Designing a small helical binder for HlyU

How can one small protein complement a surface where oily side chains lie right beside charged ones? Nonpolar groups favor being covered, while charges need water or a suitable partner. That is the problem posed by this site on the transcriptional activator HlyU from Spiribacter, here approached with an 87-residue minibinder. Every structure and outcome below is computed, and none has been checked by experiment.

Target sequence: MIIRFLRSMMGRNGGGNPPAVVAETTYQGYTITATPSEDPGGWRVRGQISTTADGSAQSTTFVRADVYGSQEVAAEMTLAKARRLIDEQGSGLFQSPH

Starting binder sequence: MSKRTKELIKLSKKLIKEGKKLLKKAKKAGIEYTSVLEFLIRALKKNYEKGKKGEGTEKEFDRAYKSLENAYNFTKEETERKIKKAQ

This is the structural model for those sequences.
Amino acid sequence: MIIRFLRSMMGRNGGGNPPAVVAETTYQGYTITATPSEDPGGWRVRGQISTTADGSAQSTTFVRADVYGSQEVAAEMTLAKARRLIDEQGSGLFQSPH
Amino acid sequence: MSKRTKELIKLSKKLIKEGKKLLKKAKKAGIEYTSVLEFLIRALKKNYEKGKKGEGTEKEFDRAYKSLENAYNFTKEETERKIKKAQ
């Protein structure tokens, strides 16, 4: 099952406002939130993976070098790359930077 | 139409055709991952149509194509992996 949000509040200053959430889904008990960042060359893959499975909240941010021409494509690719990270590492993904 | 634009149109048609075949295979295998592939096929078609109509610049068309090609290649690898696992 996939749940998506269409828009989020976008800040003018990166330090003062939360990242814009473009899409969100669940995968194998994890929540994936796509917050691609606008770079000079396009939209960079960035997202968060979180869970509460063990009675404690765990979260990590992942960033990739991949840049796409539209925010929508970058968001979709963020979700896809997060699913692959979960497939590869499972709960171990919270033990290292991404 | 420039040589580069004609080339991008041909490459786009090839990816769209390949993606549709992969999508049929994925659906037969019951793969949940198909929504991303469907999205990328639609995005490739939209960019292809813009290129055919001469909308925007060649540089914009080229950049959009390369971005979509990159996204498609990743998605193809993941889709094929999921199909193999399901077999």
């Amino acid at each position: 099952m996939i749940i998506r949000f269409l828009r989020s509040m976008m800040g003018r200053n990166g330090g003062g406002n939360p990242p814009a959430v473009v899409a969100e889904t669940t995968y194998q008990g994890y929540t994936i939130t796509a917050t691609p960042s606008e770079d000079p060359g396009g939209w960079r893959v960035r997202g968060q993976i979180s869970t509460t499975a063990d009675g404690s909240a765990q979260s990590t941010t992942f960033v990739r070098a991949d840049v796409y021409g539209s925010q929508e494509v970058a968001a979709e690719m963020t979700l896809a790359k997060a699913r692959r990270l979960i497939d590869e590492q499972g709960s171990g993904l919270f033990q290292s930077p991404h | 139409m420039s040589k580069r634009t004609k080339e991008l149109i041909k490459l786009s048609k090839k990816l769209i055709k390949e993606g549709k075949k992969l999508l049929k295979k994925a659906k037969k295998a019951g793969i949940e991952y198909t929504s991303v592939l469907e999205f990328l096929i639609r995005a490739l078609k939209k960019n292809y149509e813009k290129g055919k109509k001469g909308e925007g610049t060649e540089k914009e068309f080229d950049r959009a194509y390369k971005s979509l090609e990159n996204a498609y290649n990743f998605t193809k690898e993941e889709t094929e992996r999921k199909i193999k696992k399901a077999q």

Each trial makes one change to the running best and is compared with it. The starting design holds that place at first.

Trial 1. In your view, is S67T, in the binder's third helix, a gain or a loss for binding?

Result: Seemingly a large loss, by prediction. Binder Ser67 forms a hydrogen bond with the backbone of Gly69 in a target loop. Threonine keeps the hydroxyl group but gives up that bond and rests against target Tyr68 instead. Its extra methyl group may make the hydroxyl harder to aim at the backbone. Serine stays.

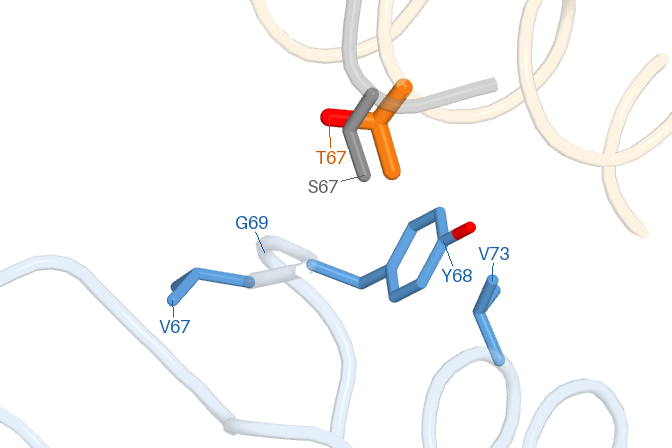
S67T beside target Tyr68 and Gly69, with the old side chain in gray, the new one in orange and target residues in blue. These views use one predicted model apiece and draw its polar contacts as dashes; the text counts only contacts that most of the models share.

Trial 2. Is the F74D variant, also altered in the third helix, worse at binding the target than the running best?

Result: Yes, it is predicted to be far worse. Binder Phe74 lies against target Met77, Ala80, Lys81 and Arg84. Lysine and arginine have long hydrocarbon stems, so these four can offer a nonpolar bed despite their charged tips. Aspartate leaves that bed and hydrogen-bonds to target Tyr68. Binder Arg81 also loses its salt bridge to target Asp87 and comes near the like charge of target Arg84. One polar bond appears to be poor payment for the ring, and phenylalanine stays.

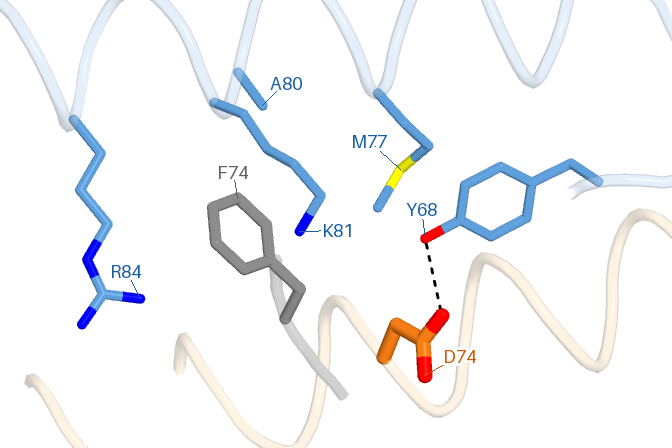
F74D with target Tyr68, Met77, Ala80, Lys81 and Arg84.

Trial 3. Is the F39N variant, altered in the binder's second helix, worth pursuing for binding?

Result: Yes, it is predicted to bind better. Binder Phe39 touches target Glu72, Val73 and Glu76, whereas asparagine finds no lasting contact. The pose shifts, and binder Glu32, in a loop, now meets target Met1 and Arg83 and forms a salt bridge with the latter. Binder Tyr33 leaves that arginine, binder Ala71 leaves target Tyr68, and binder Glu78 is no longer close to the like charge of target Asp87. A ring between two acids may have been holding the binder in a less favorable position. F39N is carried forward.

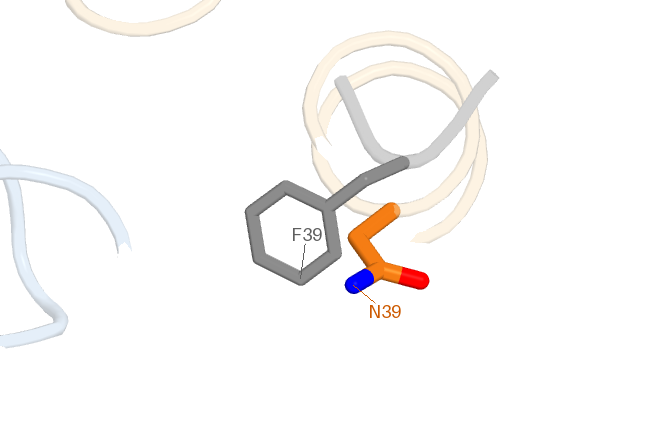
F39N, with the old binder laid onto the new pose and no target residue near enough to be drawn.

Trial 4. Does L40A, in the second helix, make the binder–target association less stable?

Result: Yes, the modelled association becomes much less stable. Binder Leu40 reaches target Tyr68 and Val73, and alanine keeps hold of neither, presumably because it is too short. Binder Glu32 also loses target Arg83, and binder Tyr33 loses target Met77. A new hydrogen bond from binder Asn39 to target Glu76 does not make up the difference. Leucine stays.

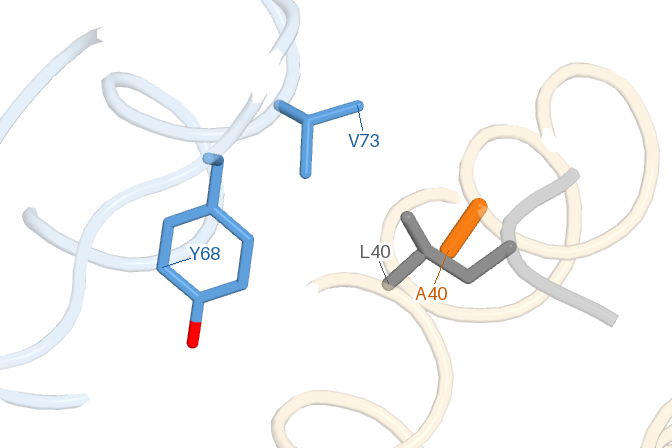
L40A with target Tyr68 and Val73.

Trial 5. Would you call F74W a gain or a loss for binding?

Result: The prediction is a large loss. Tryptophan touches the same target residues as phenylalanine: Met77, Ala80, Lys81 and Arg84. The visible difference lies elsewhere, as binder Glu32 parts from target Met1 and Arg83. The larger ring may disturb the way the binder sits, though the local contacts do not explain so large a drop. Phenylalanine stays.

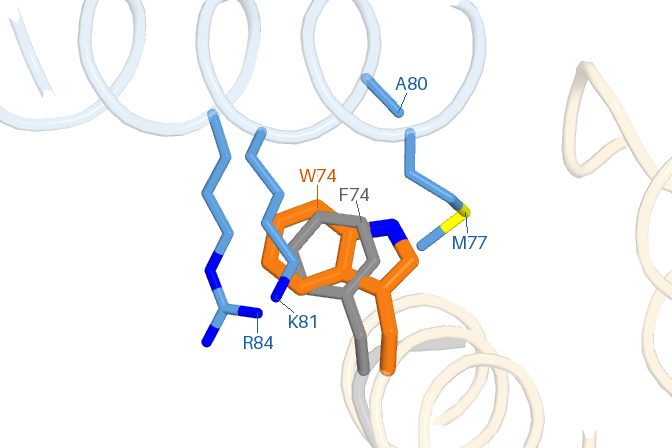
F74W with target Met77, Ala80, Lys81 and Arg84.

Trial 6. Does the F74E variant bind the target worse than the running best does?

Result: Yes, far worse in the computed comparison. With glutamate in place of the ring, the binder cannot be placed reliably on the target, so there are no new contacts to interpret. An acid might seem suited to target Lys81 and Arg84, but it probably cannot cover their stems and Met77 as phenylalanine does. The change is dropped.

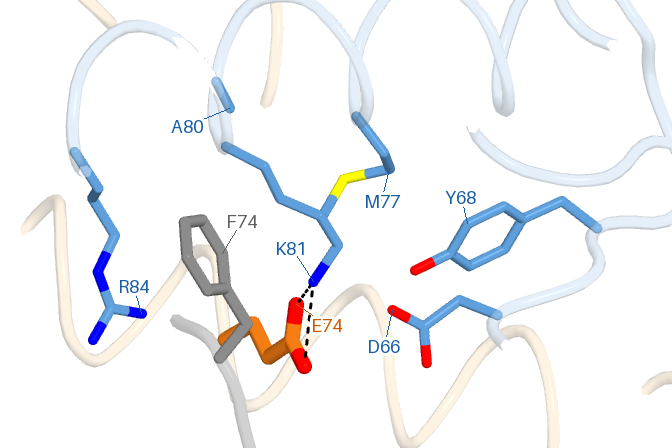
F74E with target Asp66, Tyr68, Met77, Ala80, Lys81 and Arg84.

Trial 7. Is E32W, in the loop before the binder's second helix, worth pursuing?

Result: Not for binding, which is predicted to be about the same. Binder Glu32 touches target Met1 and pairs with target Arg83. Tryptophan gives up the arginine and spreads over target Met1, Ile3, Leu79 and Ala80. Meanwhile, a backbone hydrogen bond appears between binder Phe74 and target Arg84, and binder Arg81 fits less closely against target Asp87. Nonpolar contact seems to substitute roughly evenly for the salt bridge. The running best keeps glutamate.

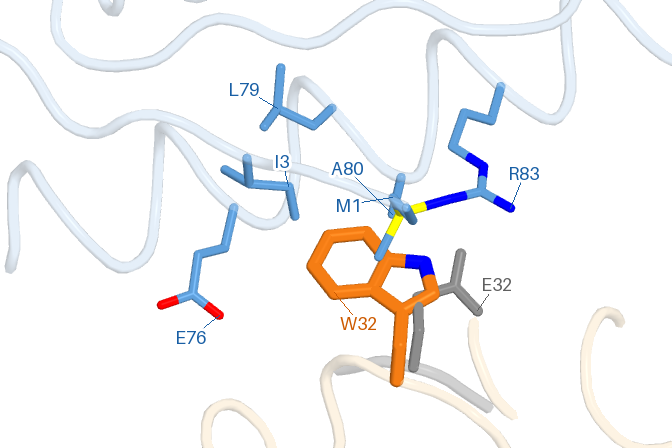
E32W with target Met1, Ile3, Leu79, Ala80 and Arg83.

Trial 8. Does E78D, in the binder's third helix, destabilize the association?

Result: Yes, the complex is expected to be much less stable. Binder Glu78 both lies along target Arg84 and forms a salt bridge with it. Aspartate, one carbon shorter, keeps only the bridge. The pose shifts and binder Glu32 loses target Met1 and Arg83. New contacts from binder Tyr33, Asn39 and Ala71, to target Met1, Glu76 and Tyr68 respectively, do not compensate. The shorter acid may have to pull the binder out of place to reach its partner. Glutamate stays.

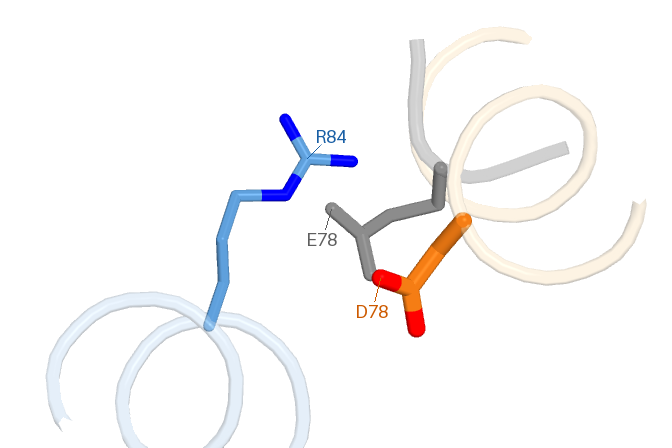
E78D with target Arg84.

Trial 9. How do you judge R81E, further along the same helix: a gain or a loss for binding?

Result: Seemingly a loss, as modelled. Binder Arg81 rests against target Asp87 and forms a salt bridge with it. Glutamate holds no regular target contact, as might be expected of an acid facing another acid. Binder Tyr33 also loses target Met77, although the backbone hydrogen bond between binder Phe74 and target Arg84 appears. Arginine stays.

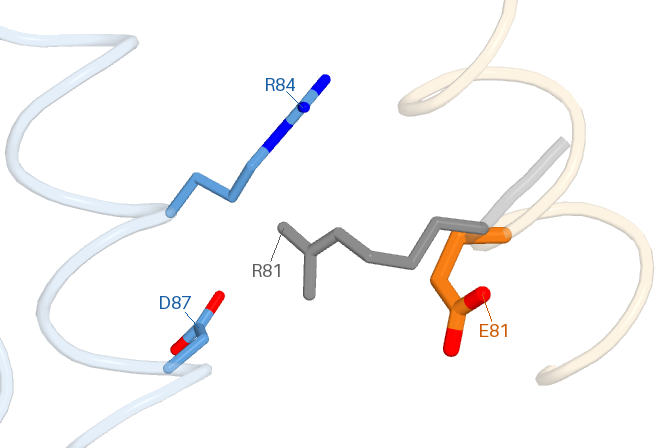
R81E with target Arg84 and Asp87.

Trial 10. Is the E78W variant a poorer binder than the running best?

Result: Yes, it is predicted to be worse. Tryptophan lies against target Arg83 and Arg84 and hydrogen-bonds to target Asp87, while binder Arg81 gains a salt bridge to target Glu88. But the salt bridge from position 78 to target Arg84 is gone, and so are the contacts of binder Glu32 with target Met1 and Arg83. Taken with trial 8, this suggests that the position needs both glutamate's charge and its reach. The change is dropped.

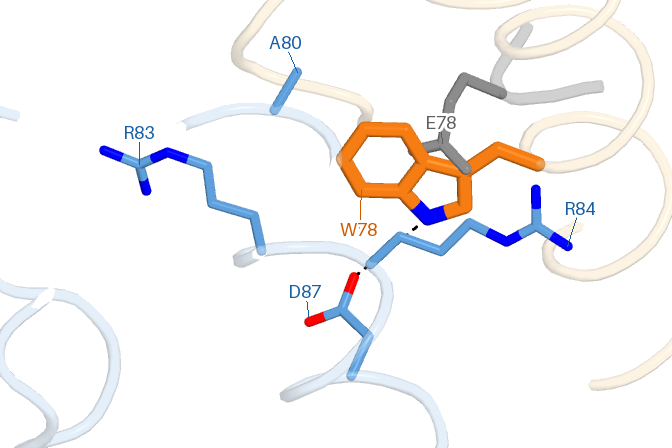
E78W with target Ala80, Arg83, Arg84 and Asp87.

Trial 11. Is the A71V variant, altered in the third helix, worth pursuing for binding?

Result: Yes, its computed binding is better. Binder Ala71 touches only target Met77, while valine reaches both Met77 and Tyr68. Two added methyl groups plausibly fill spare room between these residues without introducing a charge. Elsewhere, binder Tyr33 gains contact with target Glu76, and binder Arg63 eases away from target Gly41. A71V joins F39N in the running best.

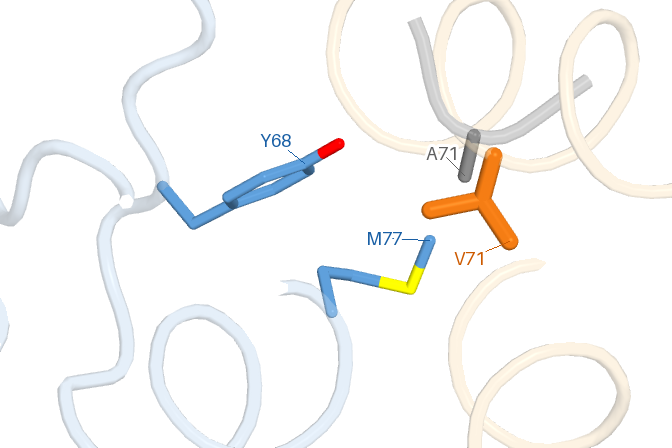
A71V with target Tyr68 and Met77.

Trial 12. Does E77Y, in the binder's third helix, make the association less stable?

Result: Yes, predicted stability falls. Binder Glu77 forms a salt bridge with target Arg84, alongside the one from binder Glu78. Tyrosine leans on that arginine and hydrogen-bonds to target Glu88, and binder Arg81 is no longer close to the like charge of target Arg84. These apparent benefits seem to be worth less than the lost charge pair. Glutamate stays.

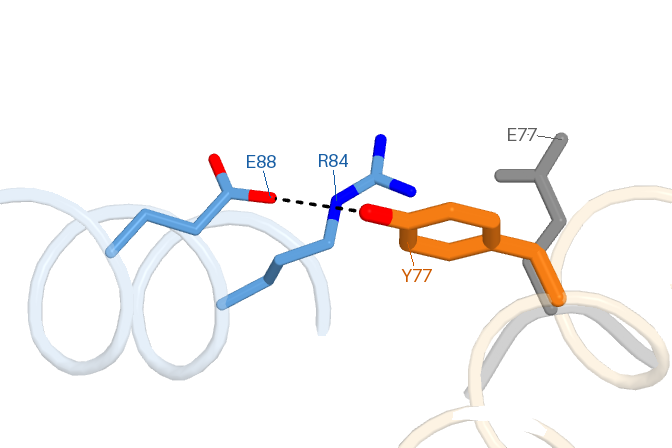
E77Y with target Arg84 and Glu88.

Trial 13. Would you expect V36Y, in the second helix, to be a gain or a loss for binding?

Result: A loss, according to the prediction. Binder Val36 sits against target Val73 and Glu76. Tyrosine keeps Glu76 but trades Val73 for Glu72, exchanging a nonpolar partner for an acidic one. Binder Ser67 also loses the contact it now has with target Tyr68, while binder Arg81 settles against target Arg84. As with Phe39, a bulky ring seems poorly suited to this pair of target glutamates. Valine stays.

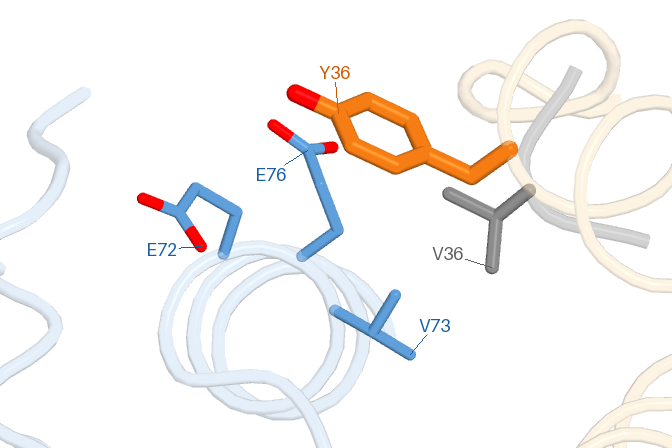
V36Y with target Glu72, Val73 and Glu76.

Trial 14. Is R63Q, early in the binder's third helix, worse for binding than the running best?

Result: No, the two are predicted to be about equivalent. Binder Arg63 only grazes target Gly41 and Gly69. Glutamine makes a hydrogen bond to the backbone of Gly41, but at the edge of the interface such a bond may do little more than replace one to water. The running best keeps arginine.

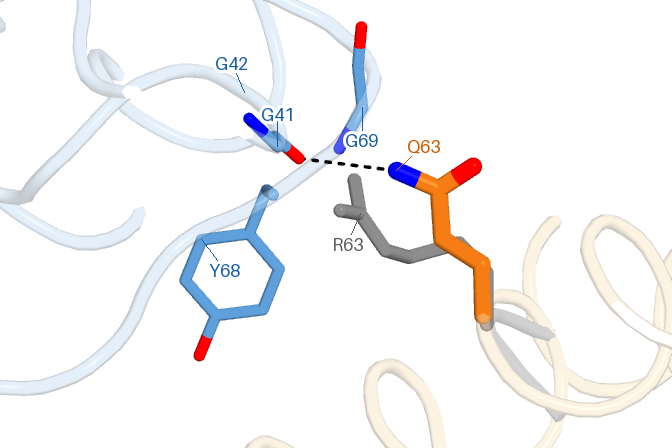
R63Q with target Gly41, Gly42, Tyr68 and Gly69.

Trial 15. With Val71 now in the binder, is E78D worth pursuing?

Result: No, it is expected to bind far worse. Aspartate again keeps the salt bridge to target Arg84 but loses glutamate's close fit along it. The pose shifts, binder Glu32 lets go of target Met1 and Arg83, and binder Tyr33 picks up target Met1 and Tyr27. Seeing the same pattern in two backgrounds strengthens the inference that length matters here as well as charge. Glutamate stays.

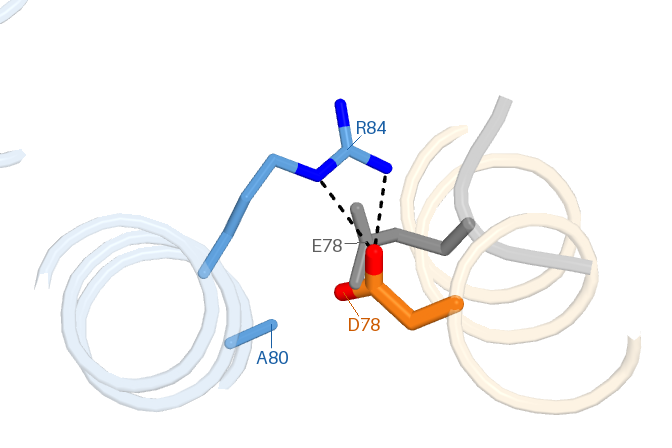
E78D with target Ala80 and Arg84.

Trial 16. Does F74Q make the binder–target association less stable?

Result: Yes, much less stable by prediction. The ring's contacts with target Met77, Ala80, Lys81 and Arg84 give way to a model with no trustworthy binding position. Glutamine is neutral, so negative charge alone is unlikely to explain the earlier losses at this position. The missing nonpolar shape is a more likely cause. Phenylalanine stays.

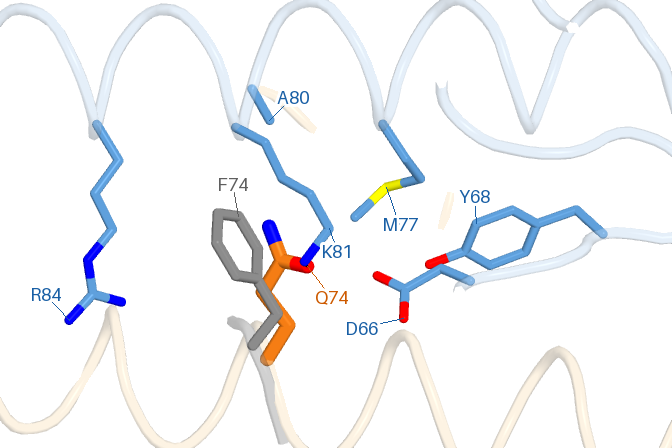
F74Q with target Asp66, Tyr68, Met77, Ala80, Lys81 and Arg84.

Trial 17. With Val71 now in the binder, is F74E a gain or a loss for binding?

Result: Seemingly a large loss in predicted binding. This time glutamate can be placed: it touches target Met77 and Lys81 and forms a salt bridge with the lysine. However, it misses target Ala80 and Arg84 and lies near the like charge of target Asp66. Binder Tyr33, Ser67 and Glu78 also lose their snug contacts with target Glu76, Tyr68 and Arg84 respectively. Even a satisfied charge appears unable to replace the ring, and phenylalanine stays.

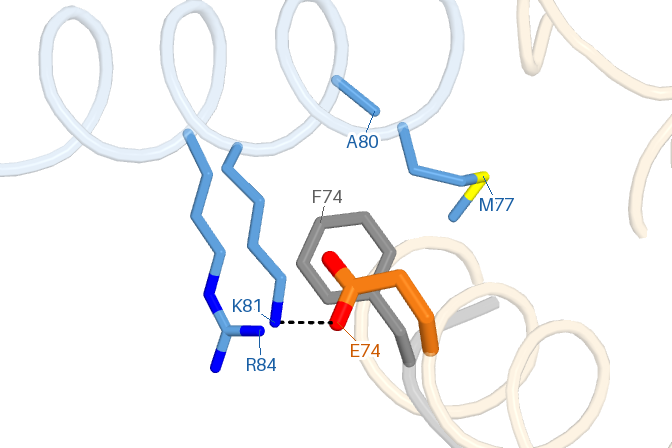
F74E with target Met77, Ala80, Lys81 and Arg84.

The best design overall is the one from trial 11, carrying F39N and A71V. It is predicted to bind far better than the starting design, and its interface is modelled with confidence.

Final binder sequence: MSKRTKELIKLSKKLIKEGKKLLKKAKKAGIEYTSVLENLIRALKKNYEKGKKGEGTEKEFDRAYKSLENVYNFTKEETERKIKKAQ

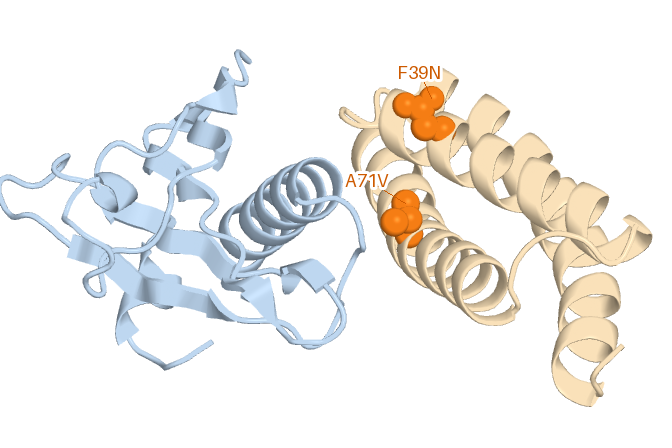
The whole final complex, with the target in pale blue, the binder in pale orange and the side chains that differ from the start as orange spheres.

What does this target want from a binder? The predictions favor a closely fitted nonpolar center. Binder position 74 needs phenylalanine against target Met77, Ala80, Lys81 and Arg84, since the larger ring and every polar replacement tried fare far worse. Valine at binder position 71 reaches target Tyr68 and Met77, and valine at 36 meets target Val73. Leucine is favored over alanine at binder position 40, although it is not among the final model's main contacts. Binder Tyr33 and Asn70 also touch the target, but neither is varied here.

Around that center, the predictions favor matched charges: glutamates at binder positions 77 and 78 for target Arg84, and arginine at binder position 81 for target Asp87. Serine is preferred to threonine at binder position 67, a comparison made only in the starting design. There is more freedom at binder position 32, which accepts glutamate or tryptophan, and at 63, which accepts arginine or glutamine.

The predictions argue against bulky rings at binder positions 36 and 39 beside target Glu72 and Glu76, against shortening the acid at 78, and against trading away the charge pairs with target Arg84 and Asp87. A new contact is best judged by what it does to the fit of the whole binder.